Nanobody binding to an Actinomycetes antitoxin

Target, an antitoxin from Actinomycetes: MTTESTYSIVEARARLGAIAREVSATREPVAITDHGQTIAILVSPADALELQEMRAQAAYRSRQARGESAGVPHDEAYRRVFGGDEA

Starting nanobody, numbered sequentially: QVQLVESGGGLVQAGGTLKLSCAASGSPISGLFLAWYRQAPGKQRELVASISPLGGTYYADSVKGRFTISKDNAENTLYLRMNSLKPEDTAVYYCKATAILSGEINQYWGQGTQVTVSS

Modelled complex:
């Protein structure tokens, strides 16, 4: 059942339940195509959460690159003064 | 625009070990969903192992415990370490990448590398 990573929309309609269960189990994204163009991708719930985390990480790094978090945070300055987190 | 080139295949005796590499170019692999597939003569291509961007893995039952998928984001390379090889593992092995977060939803395949396990 894990031999295909791309289905036409016609094939996907006929087999959606099996495809969804396979995606959930294998964590391998499956593309749905229409006339050779990818129109949707199925991902497992675990990978949907990873995608959300990656978007949050990218937004954080973008703010860092613009200098929005370049300074020492107040709680980090506190740690430096009162003992550092470990030496 | 992602290009994948597999290497490390060859002829090996049963019980032996091989390490396959898949060198990626055109995009960092850190954001890609990566997988190894294989296709034996006369058979459909089958998923062997997969690794998510943040390191979640899957292994087909036929290889679980013998094969290890891994990646090195700094070298932009995906790996498959294959231990305890069996004649049934003989196939062309393909690297696959799926890009979702680049604003495009695309899948990319390498050319394949032959693995032959003699009994």
């Amino acid at each position: 059942m894990t031999t295909e990573s791309t289905y036409s929309i016609v094939e996907a309609r006929a087999r959606l339940g099996a495809i969804a269960r396979e995606v959930s189990a294998t964590r391998e994204p499956v593309a749905i195509t229409d006339h050779g163009q990818t129109i949707a991708i199925l991902v497992s719930p675990a990978d949907a959460l990873e995608l959300q985390e990656m978007r949050a990480q990218a937004a954080y790094r973008s703010r860092q690159a613009r200098g929005e978090s370049a300074g020492v945070p107040h709680d980090e300055a506190y740690r430096r003064v009162f003992g550092g987190d470990e030496a | 625009q992602v290009q994948l080139v597999e290497s490390g295949g060859g002829l090996v005796q049963a019980g032996g070990t091989l390490k396959l590499s898949c060198a990626a170019s055109g995009s960092p692999i850190s954001g890609l969903f990566l997988a190894w597939y294989r296709q034996a003569p006369g058979k459909q291509r089958e998923l062997v192992a997969s690794i998510s961007p943040l390191g979640g893995t899957y292994y087909a039952d036929s290889v679980k415990g013998r094969f290890t998928i891994s990646k090195d984001n700094a070298e932009n390379t995906l790996y498959l370490r294959m231990n305890s090889l069996k004649p049934e593992d003989t196939a062309v092995y393909y690297c696959k990448a799926t890009a979702i977060l680049s604003g495009e939803i695309n899948q990319y395949w390498g050319q394949g590398t032959q693995v032959t396990v003699s009994s």

All structures and binding effects here are model predictions, and experiments might show otherwise.

(1) After S30L/S52H/L54V, the binder showed a large loss in predicted affinity relative to the parent, the best design so far and here the starting one. In the parent's CDR2, S52 and the backbone of L54 hydrogen-bonded to target E50, while S30 in CDR1 only grazed the target. The variant could not be placed reliably, so its contacts were unknown.

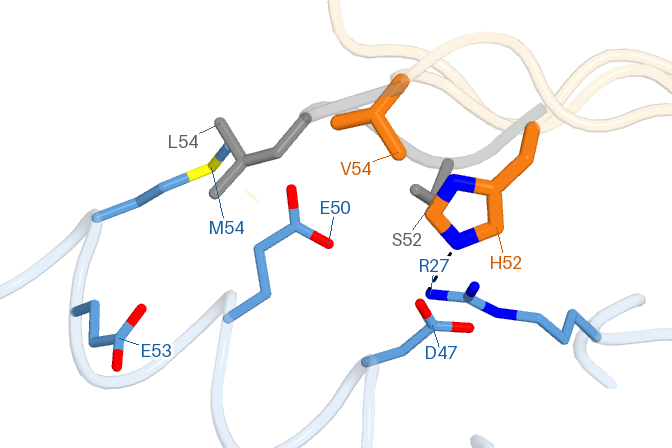
S52H and L54V near target E50, E53 and M54, with old side chains gray, new ones orange and target residues blue. Each close-up shows one of several predicted models, with close polar atoms joined by dashes; a bond that most other predictions lack is treated as absent in the text.

(2) The predicted affinity of A35N/S52M/Y58D, set against the parent, came out far behind, with no dependable binding mode. Methionine could not replace the serine's hydrogen bond to target E50. Aspartate also removed a CDR2 ring that had rested on target A25 and T26, and either loss may have mattered.

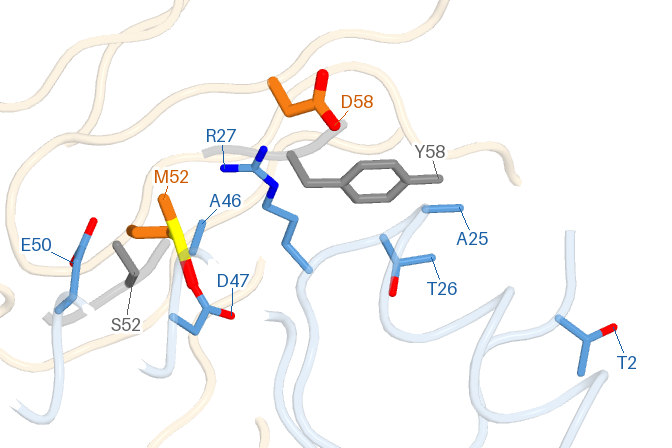
S52M and Y58D near target A25, T26 and E50.

(3) The change was F33R/L54F/G56D, and the predicted verdict was destabilizing for binding. F33 in CDR1 had lain against target P29, D47 and L51, a partly nonpolar patch perhaps ill suited to arginine. D56 may have brought negative charge near target E50, but the modelled complex was too uncertain to tell.

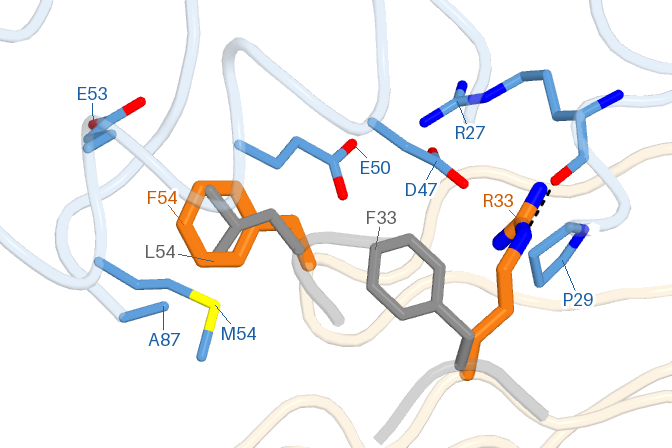
F33R and L54F near target P29, D47, E50 and M54.

(4) After G31Q/L54P/I100V, predicted affinity fell below the parent's. Proline, which has no backbone NH, lost the hydrogen bond to target E50 and the packing on E53 and M54. The shorter V100 in CDR3 no longer reached target P29, and Q31 found no lasting partner. Binder S52 switched its hydrogen bond from target E50 to D47.

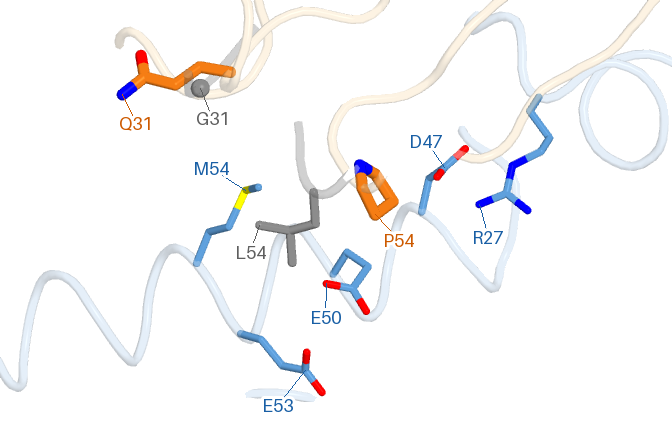
L54P and G31Q near target E50, E53 and M54.

(5) The modelled affinity of S30R/G31Q/F33Y came out behind the parent's. Binder residues 30 and 31 had only brushed target M54, and tyrosine preserved the ring at 33. With no reliable placement for the variant, the contacts left this loss unexplained.

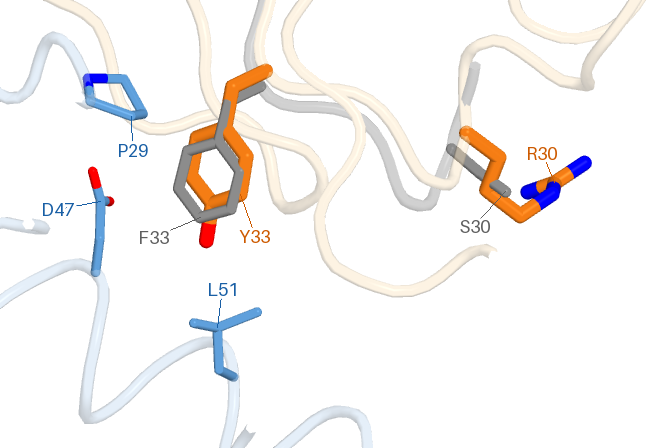
F33Y and S30R near target P29, D47 and L51.

(6) For S30A/F33A/G55H, the predicted verdict was destabilizing. A33 still touched target P29 but lost D47 and L51, while the other replacements involved marginal contacts at most. Removing the ring was therefore the likeliest cause.

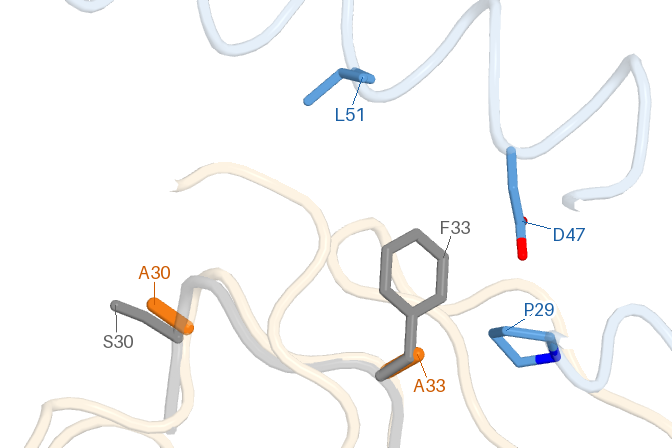
F33A and S30A near target P29, D47 and L51.

(7) After F33W/S52T/I105F, the binder showed a large gain in predicted affinity. W33 kept the old packing and added a hydrogen bond to target D47, which its indole NH could supply. T52 retained the bond to target E50 and also touched R27. In CDR3, F105 gave up target T38, kept I41 and spread across S5, P29, V30 and A31. Each replacement plausibly filled its site better, though none was tested alone. This variant became the parent.

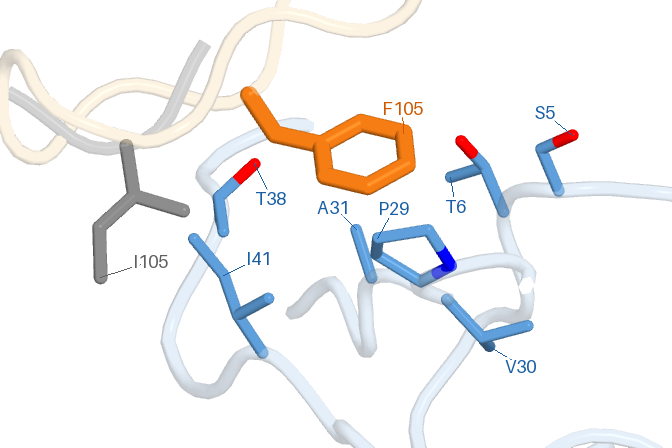
I105F near target S5, P29, V30, A31 and I41.

(8) The predicted affinity of Y58S/L101N/F105N came out far behind the new parent's, and no trustworthy complex emerged. Small polar side chains replaced binder groups that had covered target A25 and T26, M54, and the patch around V30 and I41. Lost nonpolar packing was a reasonable explanation.

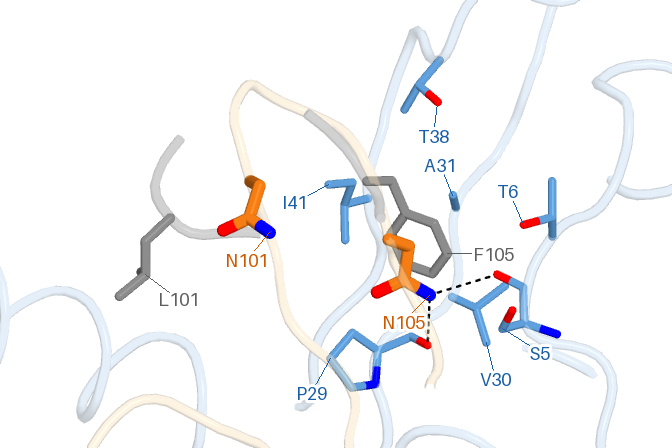
F105N and L101N, with target P29, V30, A31 and I41.

(9) The change was T52Y/Y58H/I100M, and the predicted verdict was strongly destabilizing. The variant's position on the target was unresolved. T52 had sat against target R27 and E50, where tyrosine may have been too large. The replacements also altered side chains that had met target A25, T26, P29 and I41.

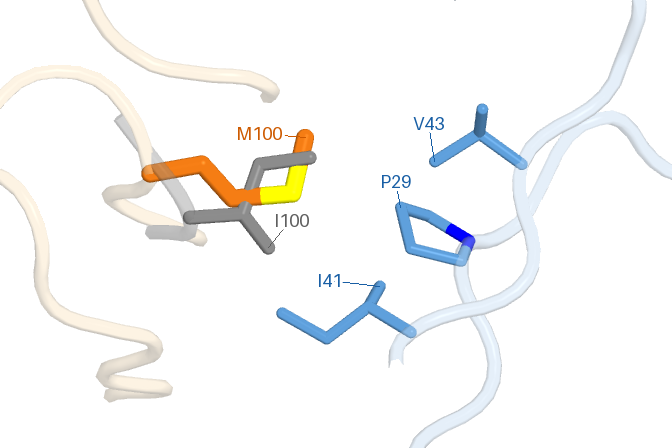
I100M near target P29, I41 and V43.

(10) After S50T/L54K/Y58T, predicted affinity rose above the parent's. K54 gave up packing on target M54 but kept the backbone bond to E50 and formed a salt bridge with E53, suiting this acidic stretch of helix. T58 traded contact with target A25 for R27 and hydrogen-bonded to the T26 backbone, as T50 did in place of serine. Binder L101 also gained a backbone bond to target R55. The added polar contacts probably helped, and this variant became the parent.

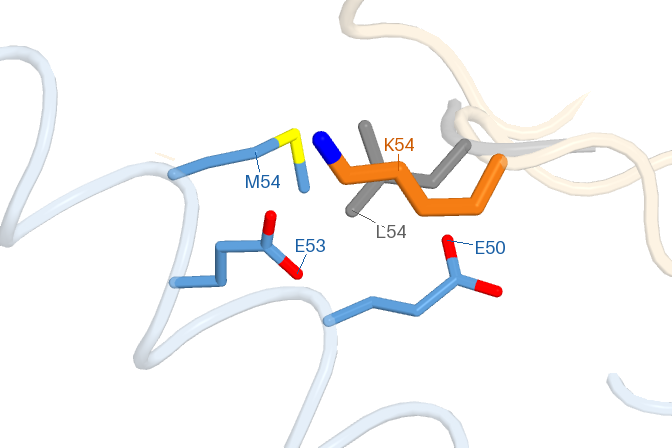
L54K near target E50, E53 and M54.

(11) The modelled affinity of W33Y/K54R/T58Y came out about even with the parent's. Y33 still hydrogen-bonded to target D47, and R54 preserved the salt bridge to E53. Binder positions 52 and 54 lost their hydrogen bonds to target E50, and 58 its bond to T26, but R54 gained one to Q57. Similar chemistry apparently sufficed, and the parent was retained.

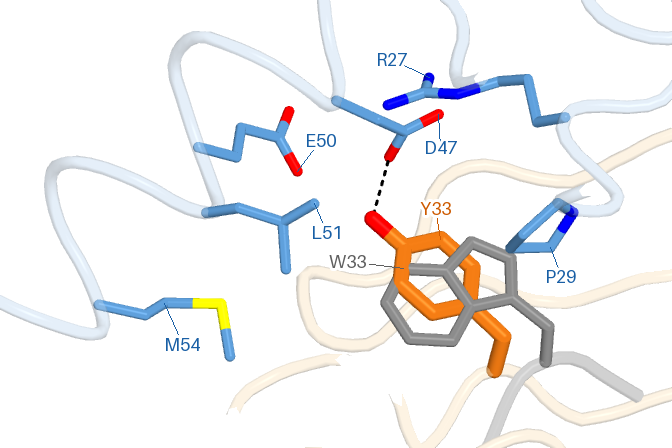
W33Y near target P29, D47 and L51.

(12) For L101V/F105Y/Q107N, the predicted verdict was strongly destabilizing. Y105 kept its packing and added hydrogen bonds to the backbone of target S5 and P29, while N107 still bonded to S5. V101, however, lost leucine's contacts with target L51, M54 and R55. The shorter side chain was the main suspect, although burying the new hydroxyl may also have been costly.

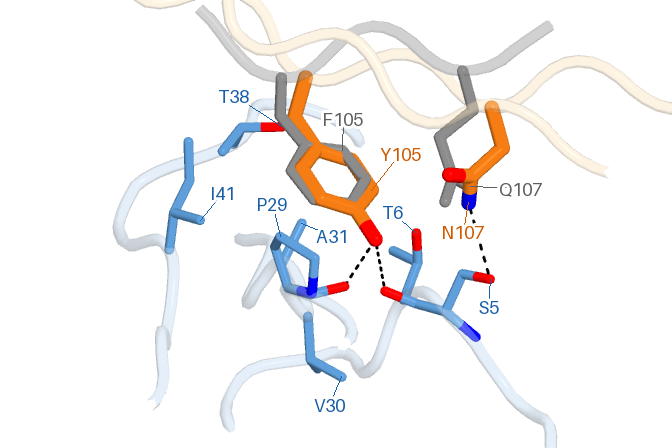
F105Y and Q107N near target S5, P29, V30 and A31.

(13) After P53G/L101F/F105H, predicted affinity dropped far below the parent's, and the binding mode was uncertain. Binder P53 and L101 had both leaned on target M54. Glycine may have loosened CDR2, phenylalanine may have crowded the target helix, and histidine offered a more polar ring to the patch around target V30.

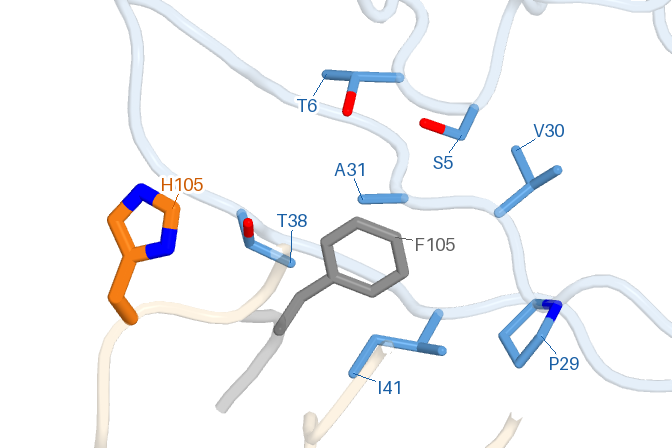
F105H, with the variant laid onto the parent's pose, near target P29, V30, A31 and I41.

(14) The predicted affinity of T98F/L101G/F105L came out far behind. L105 kept the phenylalanine's partners, but G101 lost its hold on the target helix. The bulkier F98 in CDR3 reached target S5 and E28, while the salt bridge from binder K96 to E28 disappeared. These losses seemed to outweigh the added packing and a new hydrogen bond from binder E104 to target T38.

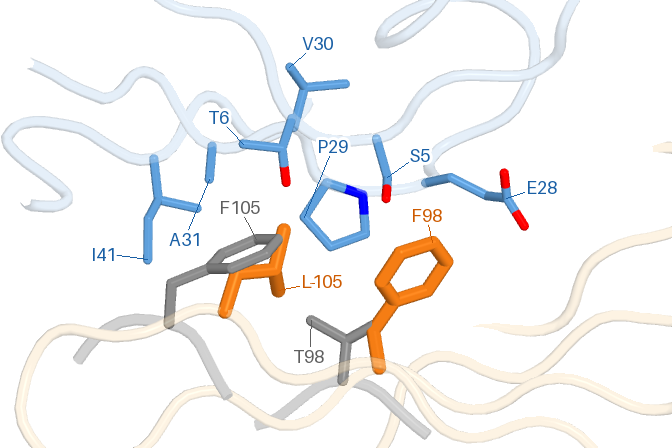
F105L and T98F near target S5, E28, P29 and I41.

(15) The change was G31E/A99D/S102T, and the predicted verdict was stabilizing. Where glycine had only skimmed target M54, E31 packed against it and formed a salt bridge with R61. In CDR3, D99 made no persistent contact and T102 only grazed target R55, so E31 was the probable, though unproven, source of the gain. This variant became the parent.

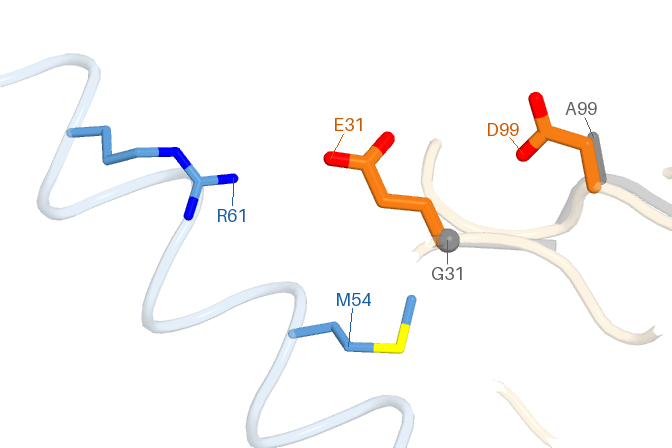
G31E and A99D, with target M54 and R61.

(16) After S30D/W33F/I100A, the binder showed a large loss in predicted affinity. F33 lacked tryptophan's hydrogen bond to target D47 and its reach to M54. A100 kept the backbone bond to target R55 but lost I41 and L51, while D30 stayed peripheral. Shrinking these central side chains probably left the interface underpacked.

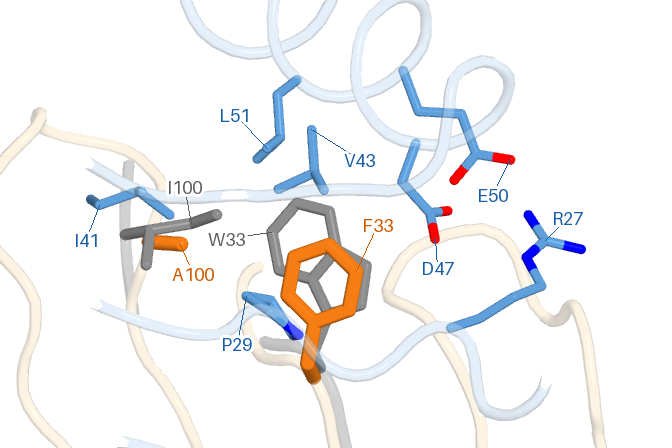
W33F and I100A near target P29, I41, D47 and L51.

(17) The modelled affinity of T52H/T58Y/L101I came out far behind the parent's. H52 hydrogen-bonded to target R27 and E50, and I101 kept leucine's contacts. However, Y58 lost the bond to target T26, binder K54 its backbone bond to E50, and binder E31 its packing on M54. Since Y58 had been tolerated in variant 11, histidine may have displaced its neighbours, though the contacts did not settle this.

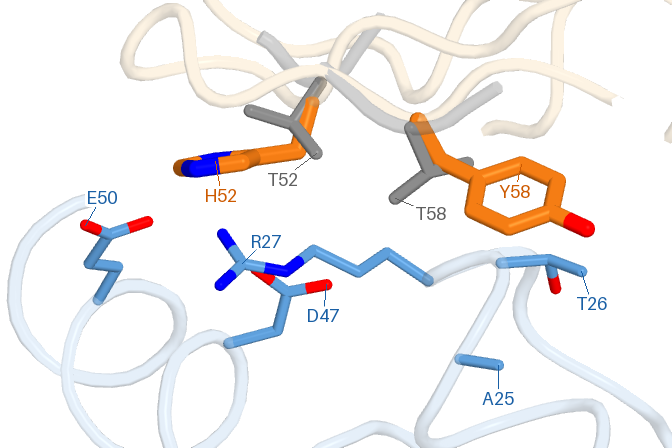
T52H and T58Y near target T26, R27, D47 and E50.

(18) For E31K/T50D/I100F, the predicted verdict was strongly destabilizing, with no credible placement. Lysine reversed the charge that had paired with target R61, and aspartate put an acid where T50 had touched target E28. Phenylalanine may also have overfilled the space among target P29, I41 and L51.

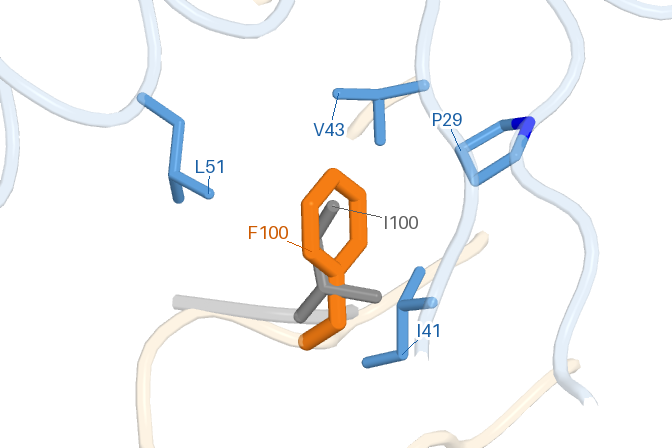
I100F near target P29, I41 and L51.

The best design overall was variant 15, which carried the replacements of variants 7, 10 and 15. It had a confidently modelled interface and far better predicted binding than the start.

Final sequence: QVQLVESGGGLVQAGGTLKLSCAASGSPISELWLAWYRQAPGKQRELVATITPKGGTTYADSVKGRFTISKDNAENTLYLRMNSLKPEDTAVYYCKATDILTGEFNQYWGQGTQVTVSS

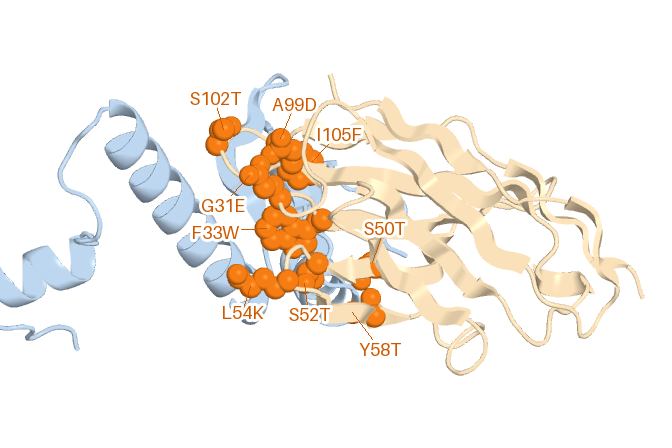
The final complex, with the target pale blue, the binder pale orange and side chains that differ from the start as orange spheres.

The predictions favored a well-filled nonpolar centre on this target. That meant binder F105 over target P29, V30, A31 and I41, I100 against P29, I41 and L51, and L101 with P53 on M54. Binder position 33 suited a ring able to hydrogen-bond to target D47, with tryptophan preserved in the best design and tyrosine apparently tolerated in one combination.

Around that centre, they favored small hydroxyl side chains at binder 50, 52 and 58, bonding to the target's T26 backbone and E50, although 58 also accepted tyrosine. Charges were best matched locally: binder E31 to target R61, lysine or arginine at 54 to target E53, and K96 to target E28, which binder Y37 also hydrogen-bonded.

The predictions argued against shrinking binder 33, 100 or 101, enlarging 52 beyond threonine, placing like charges together, or giving up the K96 salt bridge. Because the replacements always came in groups, each preference remained an inference.